Client: The target is a WbqC-like family protein from Piscirickettsia salmonis: MSKIAIMQPYLFPYLGYFQLINLVDIFVFYDDVKYTKSHWYNRNYISENGERSLFTFPVLRNSTSDLIKDIFYSDKLTFYKNKLKKRLKFNYKNNLNIVYDLIDYDINNFNLADYNINTIINISKSFNFTTLFFRSSELSLTAVGRYERIIEICRYFNCNHYANSIGGKNLYDKNKFYDYGLETEFIDCKIDHRFSIIHEIMVFNTSDLIKRVSCEYEIFK

The starting design is a 67-residue minibinder: MTLAEEFPNAFAAIDPDDDEAIDRLLRLVERHRAREGQPPLNEEERRELRAELIEAVREAKAALARR

Folding the sequences together gives this model.
């Protein structure tokens, strides 16, 4: 019980995100770092007419200094949820009611991180994951810097094995982590195209989806 | 060493009144037991362990507050 992952709270993230959650004992939502436009915080892909098609939940005006935890969806969020549901009904046949319930998760304050985190946790519950969830903003951390913050979180939880997606392998020098006593591993989700997890829920039956979440990746050290 | 002793800050950060979080913690402990070759818990043992985990969470919070 020593594996930890730390990842930004994306909107209905792709299959690999949940593979990473299932791989670790502790998963920390990295919500106290700067928000970056044109990332996956408020948009993702579904399939329409055999093509990847973007859906977006608009966010309120923000600056480059705003943290993810301080970003809010538009007060027209219900309209965009309903627009997405109509697109799903037209393009998918199965499990629409399950996905509608996920989309309809209600937040009173329109906080993006709260919505994304709680929907990720709800999806993880449906997979019966044992993973413990925390938010970096709630840990009273003081370190500054890319490596220093990750190391502080890992030490806070007494975890010596840091896991990330394969996209992170080229962002970090693993030798620097080794100097602080952290082993690293990276998962690579074996899919051609990244769709939102809601696509997976509607395309695959439960047993196939569980197999995909639990087995359909490679691990690199 | 118990999981609460090995991971005191994780225990301290759990809400003891959040049944879903406590149930995830219980399942994590059961998974850990299985990896060590321990027999599965029966229903009575699961209830007892669940109550112990809630208390371990509360004790970890109290210990953190004393620092």
């Amino acid at each position: 019980m020593s594996k930890i992952a730390i990842m930004q709270p994306y909107l209905f993230p792709y299959l690999g995100y949940f593979q990473l959650i299932n791989l670790v004992d502790i998963f920390v939502f990295y919500d106290d770092v700067k928000y970056t436009k044109s990332h996956w915080y408020n948009r993702n892909y579904i399939s329409e007419n055999g093509e990847r098609s973007l859906f977006t939940f608009p966010v309120l005006r923000n600056s480059t200094s705003d943290l993810i935890k301080d970003i809010f969806y538009s007060d027209k969020l219900t309209f965009y949820k309903n627009k997405l549901k109509k697109r799903l009904k037209f393009n998918y046949k199965n499990n629409l009611n399950i996905v509608y319930d996920l989309i309809d998760y209600d937040i009173n304050n329109f906080n993006l991180a709260d919505y994304n985190i709680n929907t990720i946790i709800n999806i993880s519950k449906s997979f019966n994951f044992t993973t413990l969830f925390f938010r970096s903003s709630e840990l009273s951390l003081t370190a500054v810097g890319r490596y220093e913050r990750i190391i502080e979180i890992c030490r806070y939880f007494n975890c010596n094995h840091y896991a990330n997606s394969i996209g992170g392998k080229n962002l970090y020098d693993k030798n620097k982590f080794y100097d602080y006593g952290l082993e690293t591993e990276f998962i690579d989700c074996k899919i051609d195209h990244r769709f939102s997890i809601i696509h997976e829920i509607m395309v695959f039956n439960t047993s196939d989806l569980i197999k995909r979440v639990s087995c359909e990746y490679e691990i690199f050290k | 060493m118990t999981l609460a002793e090995e991971f005191p800050n994780a225990f301290a950060a759990i809400d003891p009144d959040d049944d879903e979080a406590i149930d995830r913690l219980l399942r994590l402990v059961e998974r850990h037991r299985a990896r060590e070759g321990q027999p599965p818990l029966n229903e009575e043992e699961r209830r007892e362990l669940r109550a112990e985990l809630i208390e371990a969470v509360r004790e970890a919070k109290a210990a953190l507050a004393r620092r």

Where does it sit?

Consultant: The binder's first helix lies against target F134, Y156 and F157, and the loop before it meets target M1 and N158. Its second helix runs from target K125 across F129 to F133 and on to D25. All the structures and outcomes here are computed, and none is measured.

Client: The first candidate has E20S and L28W. Would you expect them to help the binder engage the target?

Consultant: Yes, they should help greatly. L28 packs on target M1, T130 and L132, whereas W28 packs on T131 and L132 and hydrogen-bonds to the D25 backbone, which a leucine side chain cannot do. S20 gives up a salt bridge and only grazes target K125. The pair alone cannot tell us which change matters, and both carry forward into the running best.

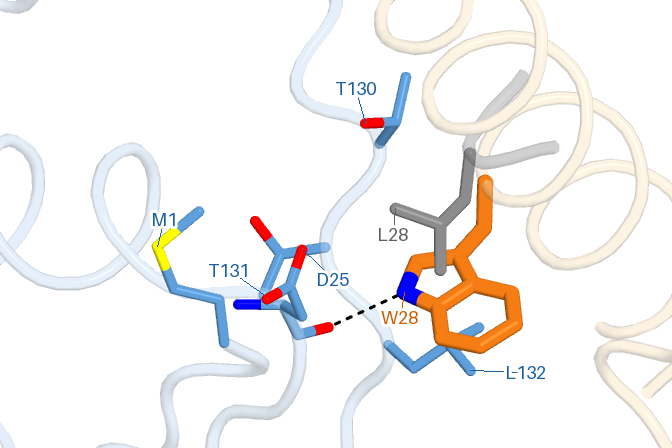
L28W near target D25, T130, T131 and L132, with the old side chain gray, the new one orange and target residues blue. Here and below, any dashes link polar atoms that lie close in one sampled model; a bond that most other predictions lack is treated as absent in the text.

Client: Is E6K likely to strengthen binding?

Consultant: No, it is predicted to be neutral, so E6 stays. Both residues hydrogen-bond to target N158 through the binder's backbone, which may be why reversing the charge matters so little.

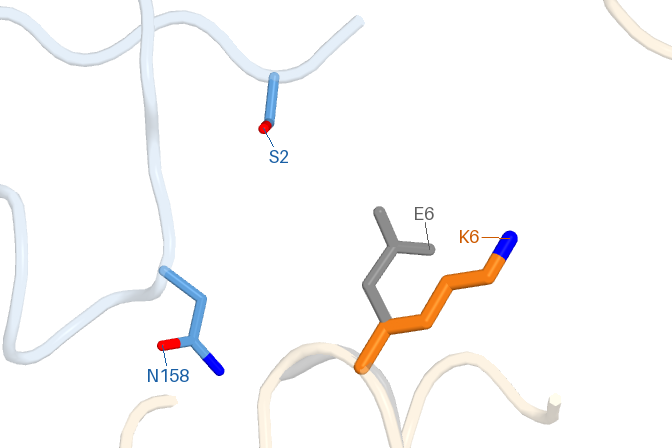
E6K beside target S2 and N158.

Client: Does F7M give better affinity than the running best has?

Consultant: No, predicted affinity is far poorer. Binder F7 packs on target S2, and with methionine there is no reliable bound pose. That modest contact hardly explains the loss, though the rigid ring may also brace the binder's loop.

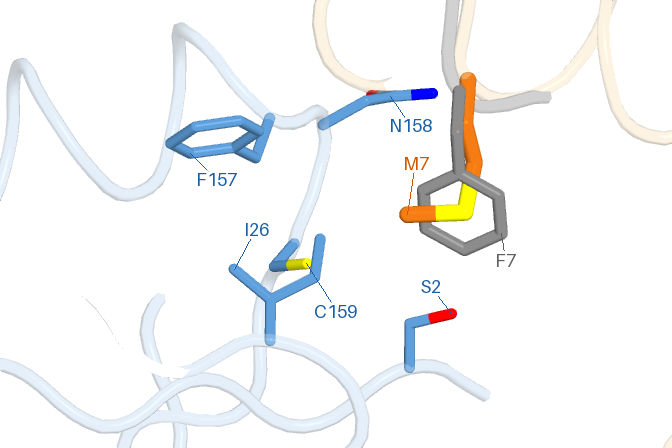
F7M among target S2, I26, F157 and N158.

Client: Would you expect W28V to help engagement?

Consultant: No, it should hinder it severely, and the binder can no longer be placed with confidence. Valine probably falls short of target T131 and L132, and its side chain has no donor for the D25 backbone.

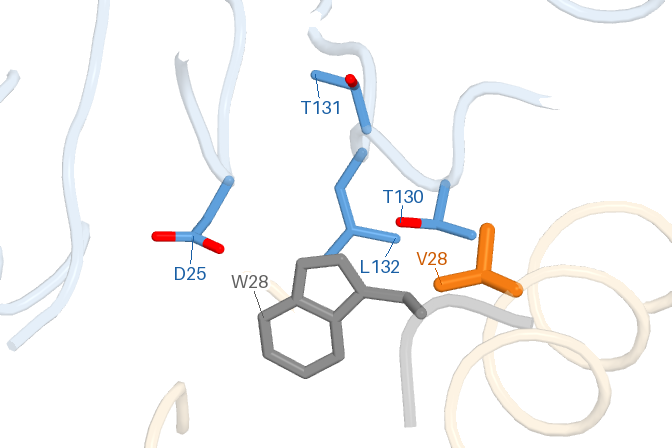
W28V near target D25, T131 and L132.

Client: Is A13L likely to strengthen binding?

Consultant: Yes, the prediction is clearly stronger. Binder A13 reaches only target F134, while leucine also packs on E138, Y156 and F157. The longer nonpolar side chain seems to fill space along this largely aromatic patch. A13L joins the running best.

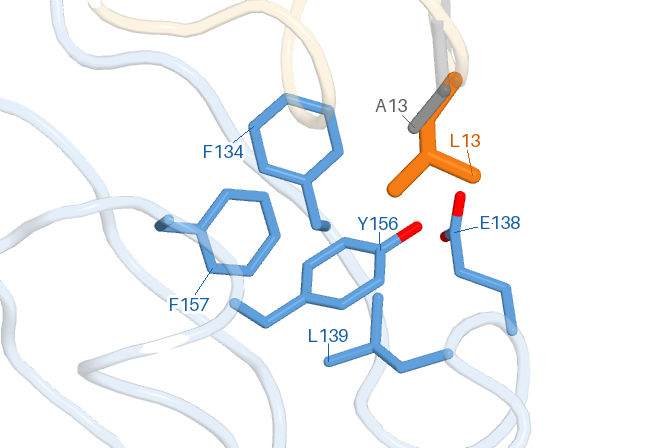
A13L against target F134, E138, Y156 and F157.

Client: Does R27Q improve affinity over the running best?

Consultant: No, predicted affinity is about equal. Arginine and glutamine both rest against target T130, so the positive charge appears dispensable. R27 stays.

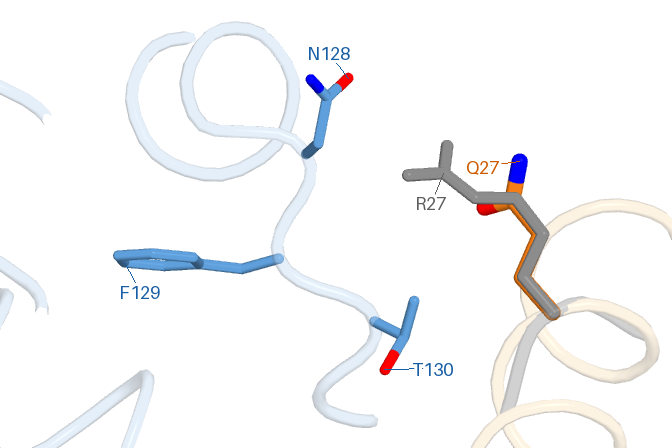
R27Q beside target N128, F129 and T130.

Client: Would you expect W28L to help?

Consultant: No, it should hinder engagement greatly. Leucine packs on target T130 and L132 but loses the hydrogen bond to the D25 backbone, and binder R31 loses its own to the N22 backbone. New contacts from binder E6 and F7 do not compensate. Since S20 is still present, this reversal suggests that tryptophan drives much of the first candidate's gain.

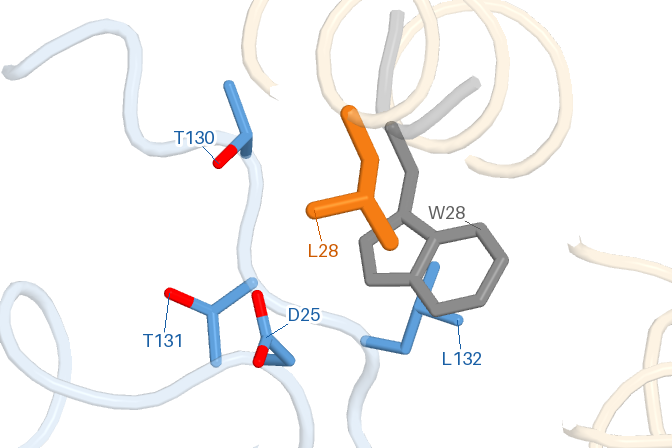
W28L near target D25, T130 and L132.

Client: Are A10Y and R24M together likely to strengthen binding?

Consultant: No, they are predicted to weaken it sharply, leaving no dependable pose. Binder A10 sits against target F134 and F157, where tyrosine may be too bulky. R24 packs on target L132 and F133, and methionine removes its polar tip. Either change could be responsible.

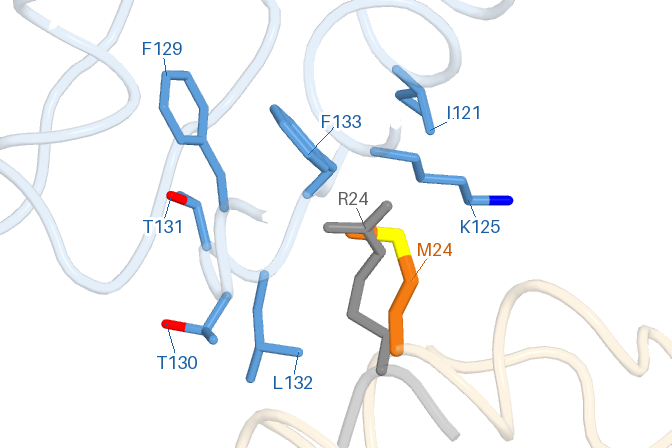
R24M near target F129, T131, L132 and F133.

Client: Does L13V give better affinity than the running best?

Consultant: No, poorer affinity is predicted. Valine keeps target F134 and Y156 and picks up L139, but loses E138 and F157. Being shorter and branched close to the backbone, it probably cannot span the patch as leucine does.

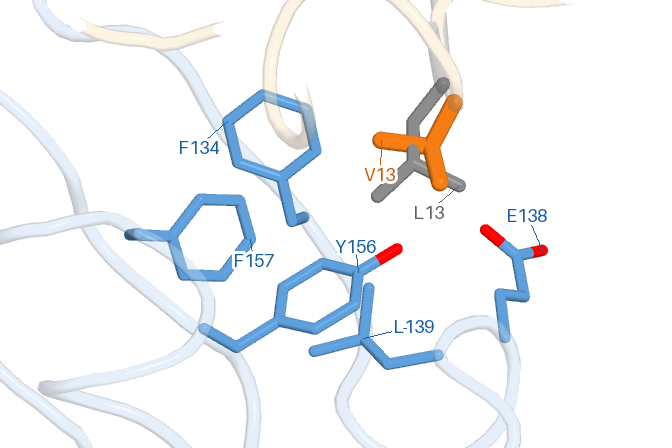
L13V against target F134, E138, L139, Y156 and F157.

Client: Would you expect R31Q with H32Y to help engagement?

Consultant: No, they should hinder it. Glutamine keeps the hydrogen bond to target T130 but loses arginine's bond to the N22 backbone. Histidine only brushes target D25, and tyrosine does little more, grazing D25 and S2. The shorter reach at 31 is a plausible cause, but the changes are not separated.

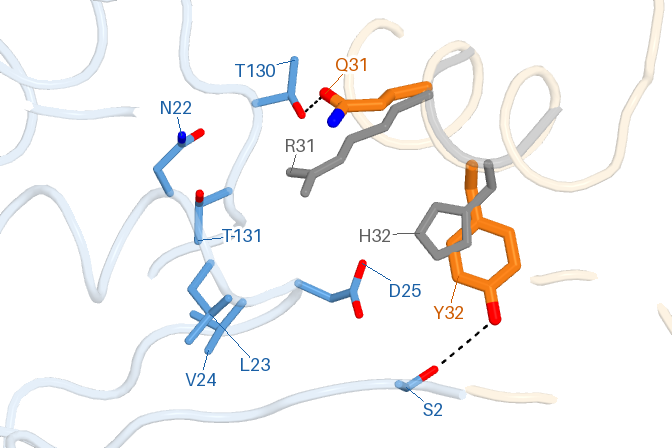
R31Q and H32Y near target S2, N22, D25 and T130.

Client: Are W28H and R31T likely to strengthen binding?

Consultant: No, weaker binding is predicted. Histidine packs on target D25, T130 and L132, but hydrogen-bonds to the backbone of T130 in place of D25. Threonine keeps R31's bond to T130 and loses the one to N22. Both smaller residues retain local contacts while giving up a backbone partner, and either loss could matter.

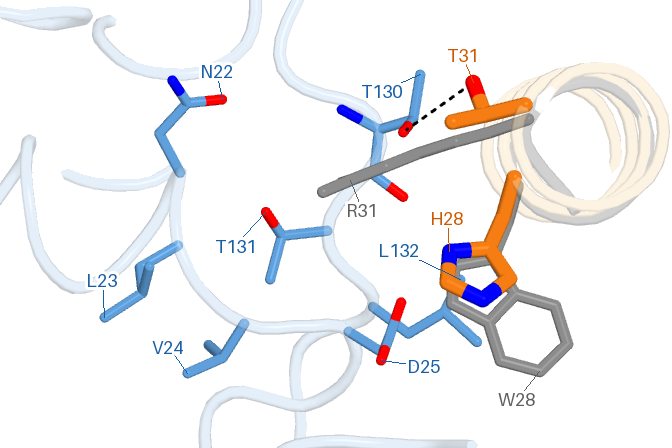
W28H and R31T near target N22, D25, T130 and L132.

Client: Does E6R give better affinity than the running best?

Consultant: No, predicted affinity is much the same, and E6 stays. As with lysine, the binder's backbone keeps its hydrogen bond to target N158.

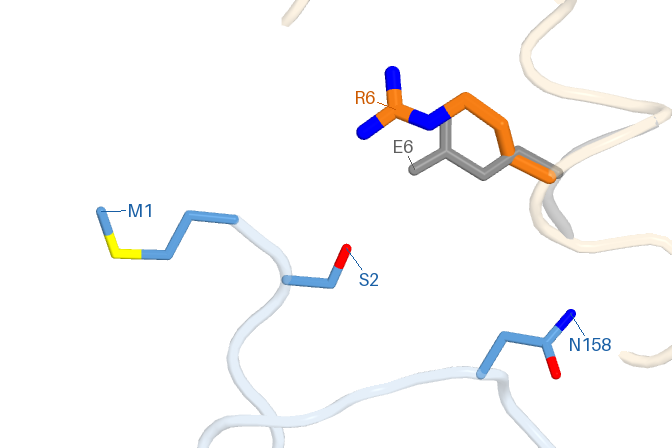
E6R beside target M1, S2 and N158.

Client: Would you expect F7L with R27Q to help?

Consultant: No, they should hinder engagement greatly. No convincing pose emerges to show what replaces F7's packing on target S2 or R27's on T130. R27Q is neutral alone, so suspicion falls on F7L. Together with F7M, this suggests that being hydrophobic is not enough at position 7.

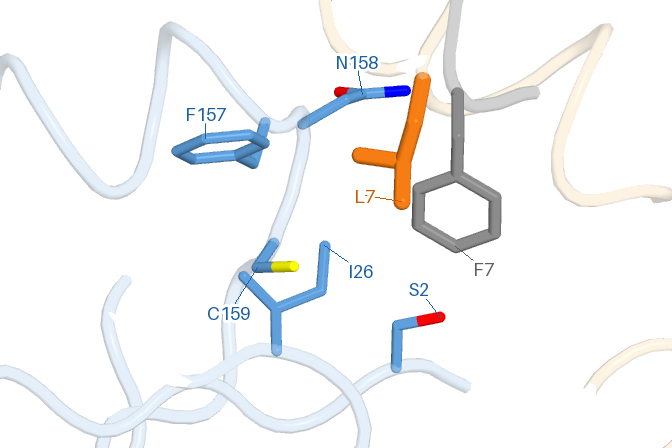
F7L among target S2, I26, F157 and N158.

Client: Are W28L and R35K likely to strengthen binding?

Consultant: No, predicted binding is far weaker. Leucine again packs on target T130 and L132 without bonding to the D25 backbone. Lysine, despite its charge, fails to keep R35's salt bridge with D25, although binder H32 gains a hydrogen bond there. W28L alone causes a large drop, so lysine's share is unclear.

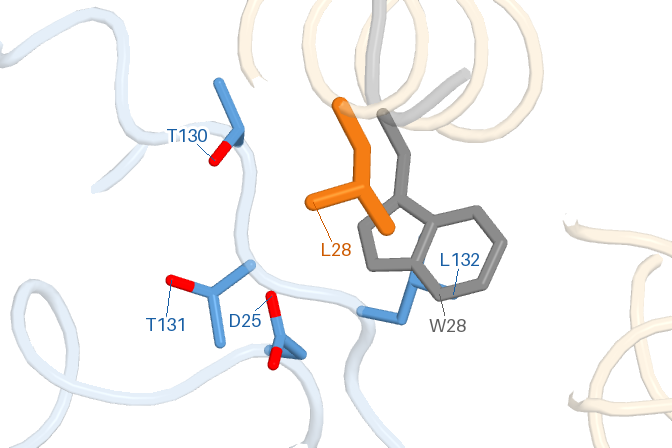
W28L near target D25, T130, T131 and L132.

Client: Does R24Q give better affinity than the running best?

Consultant: Yes, better affinity is predicted. Arginine packs on target L132 and F133, whereas glutamine packs on T130 and hydrogen-bonds to the backbones of F129 and T131. Its amide can both donate and accept, which seems to suit this exposed stretch of main chain. Binder R31 also gains packing on T130. R24Q carries forward.

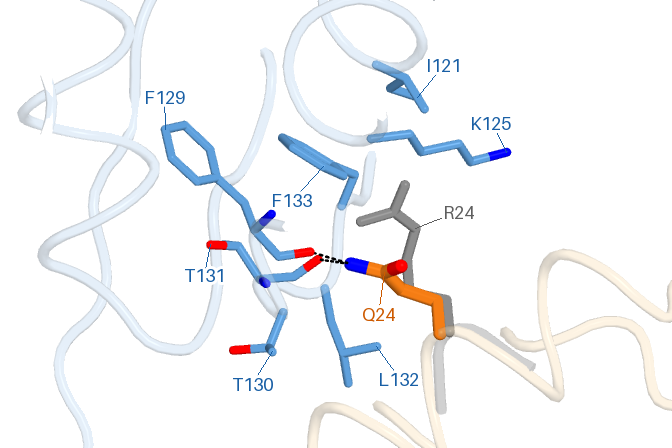
R24Q along target F129, T130, T131, L132 and F133.

Client: Would you expect W28N with R35Y to help engagement?

Consultant: No, they should hinder it greatly. Asparagine packs on target T130 and L132 and, like histidine, bonds to the T130 backbone in place of D25's. Tyrosine loses the D25 salt bridge and finds no lasting contact. Binder R31 also lets go of the target's N22 and V24 backbones. The whole network around D25 seems to loosen, though the blame cannot be divided.

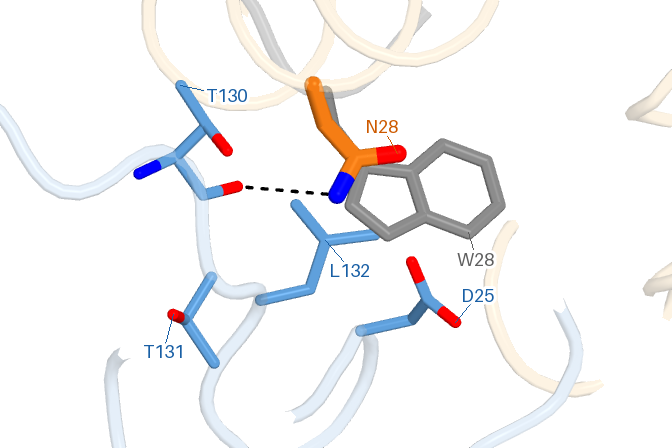
W28N near target D25, T130 and L132.

Client: Are E6G and L13W likely to strengthen binding?

Consultant: No, the prediction is far weaker, with no trustworthy pose. Tryptophan may overfill the space L13 occupies against target F134, E138, Y156 and F157. Glycine could also slacken the loop that bonds to target N158, so the cause is uncertain.

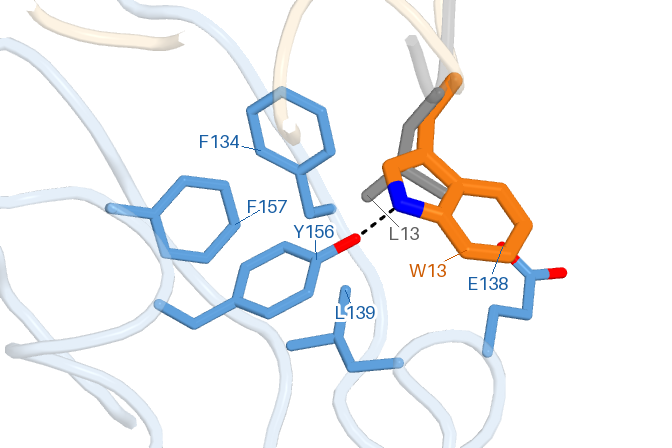
L13W against target F134, E138, Y156 and F157.

Client: Does R35M give better affinity than the running best?

Consultant: No, predicted affinity is poorer. Uncharged methionine loses the salt bridge to target D25 and makes no stable contact. Binder H32 trades packing on D25 for a hydrogen bond, but R31 loses its bonds to target T130 and the V24 backbone. R35 may therefore both pair with D25 and steady the nearby contacts.

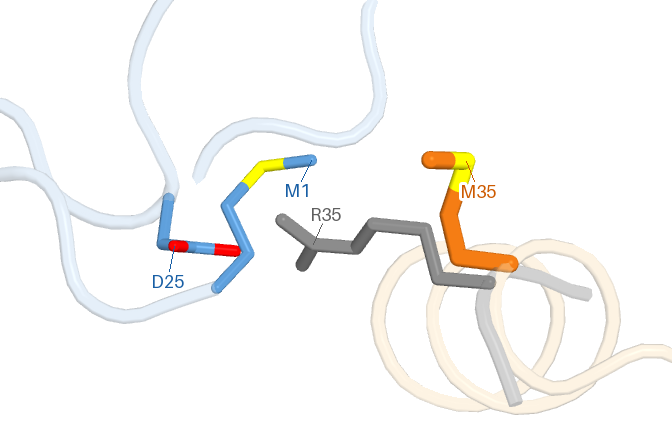
R35M near target M1 and D25.

Client: Which design is best overall?

Consultant: The one carrying A13L, E20S, R24Q and L28W. It is predicted to bind far better than the start, with a confidently modelled interface: MTLAEEFPNAFALIDPDDDSAIDQLLRWVERHRAREGQPPLNEEERRELRAELIEAVREAKAALARR

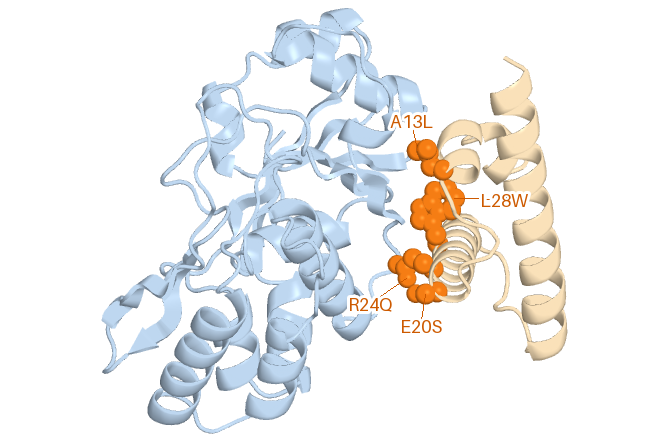
The final complex, with the target pale blue, the binder pale orange and the side chains that differ from the start as orange spheres.

Client: What does this target want from a binder?

Consultant: The predictions favor two anchoring regions. On the first helix, they favor leucine at 13 against target F134, Y156 and F157, with alanine and valine both doing less well. Phenylalanine belongs at 7 in the preceding loop, although its contacts do not fully explain why.

On the second helix, they favor side chains that hydrogen-bond to the target's backbone: glutamine at 24 for F129 and T131, and above all tryptophan at 28, which bonds to D25 while packing on L132. Arginine at 35 supplies a salt bridge to target D25. Arginine at 31 links target N22, V24, D25 and T130, though it is only ever replaced alongside another change.

Position 6 tolerates either charge, and 27 accepts glutamine. S20 hydrogen-bonds to target K125 in the final model, but its own value is unknown. The predictions argue against smaller residues at 28, aliphatic ones at 7 and losing the charge at 35. They also suggest caution with large aromatics at 10 and 13, where the evidence comes only from paired changes.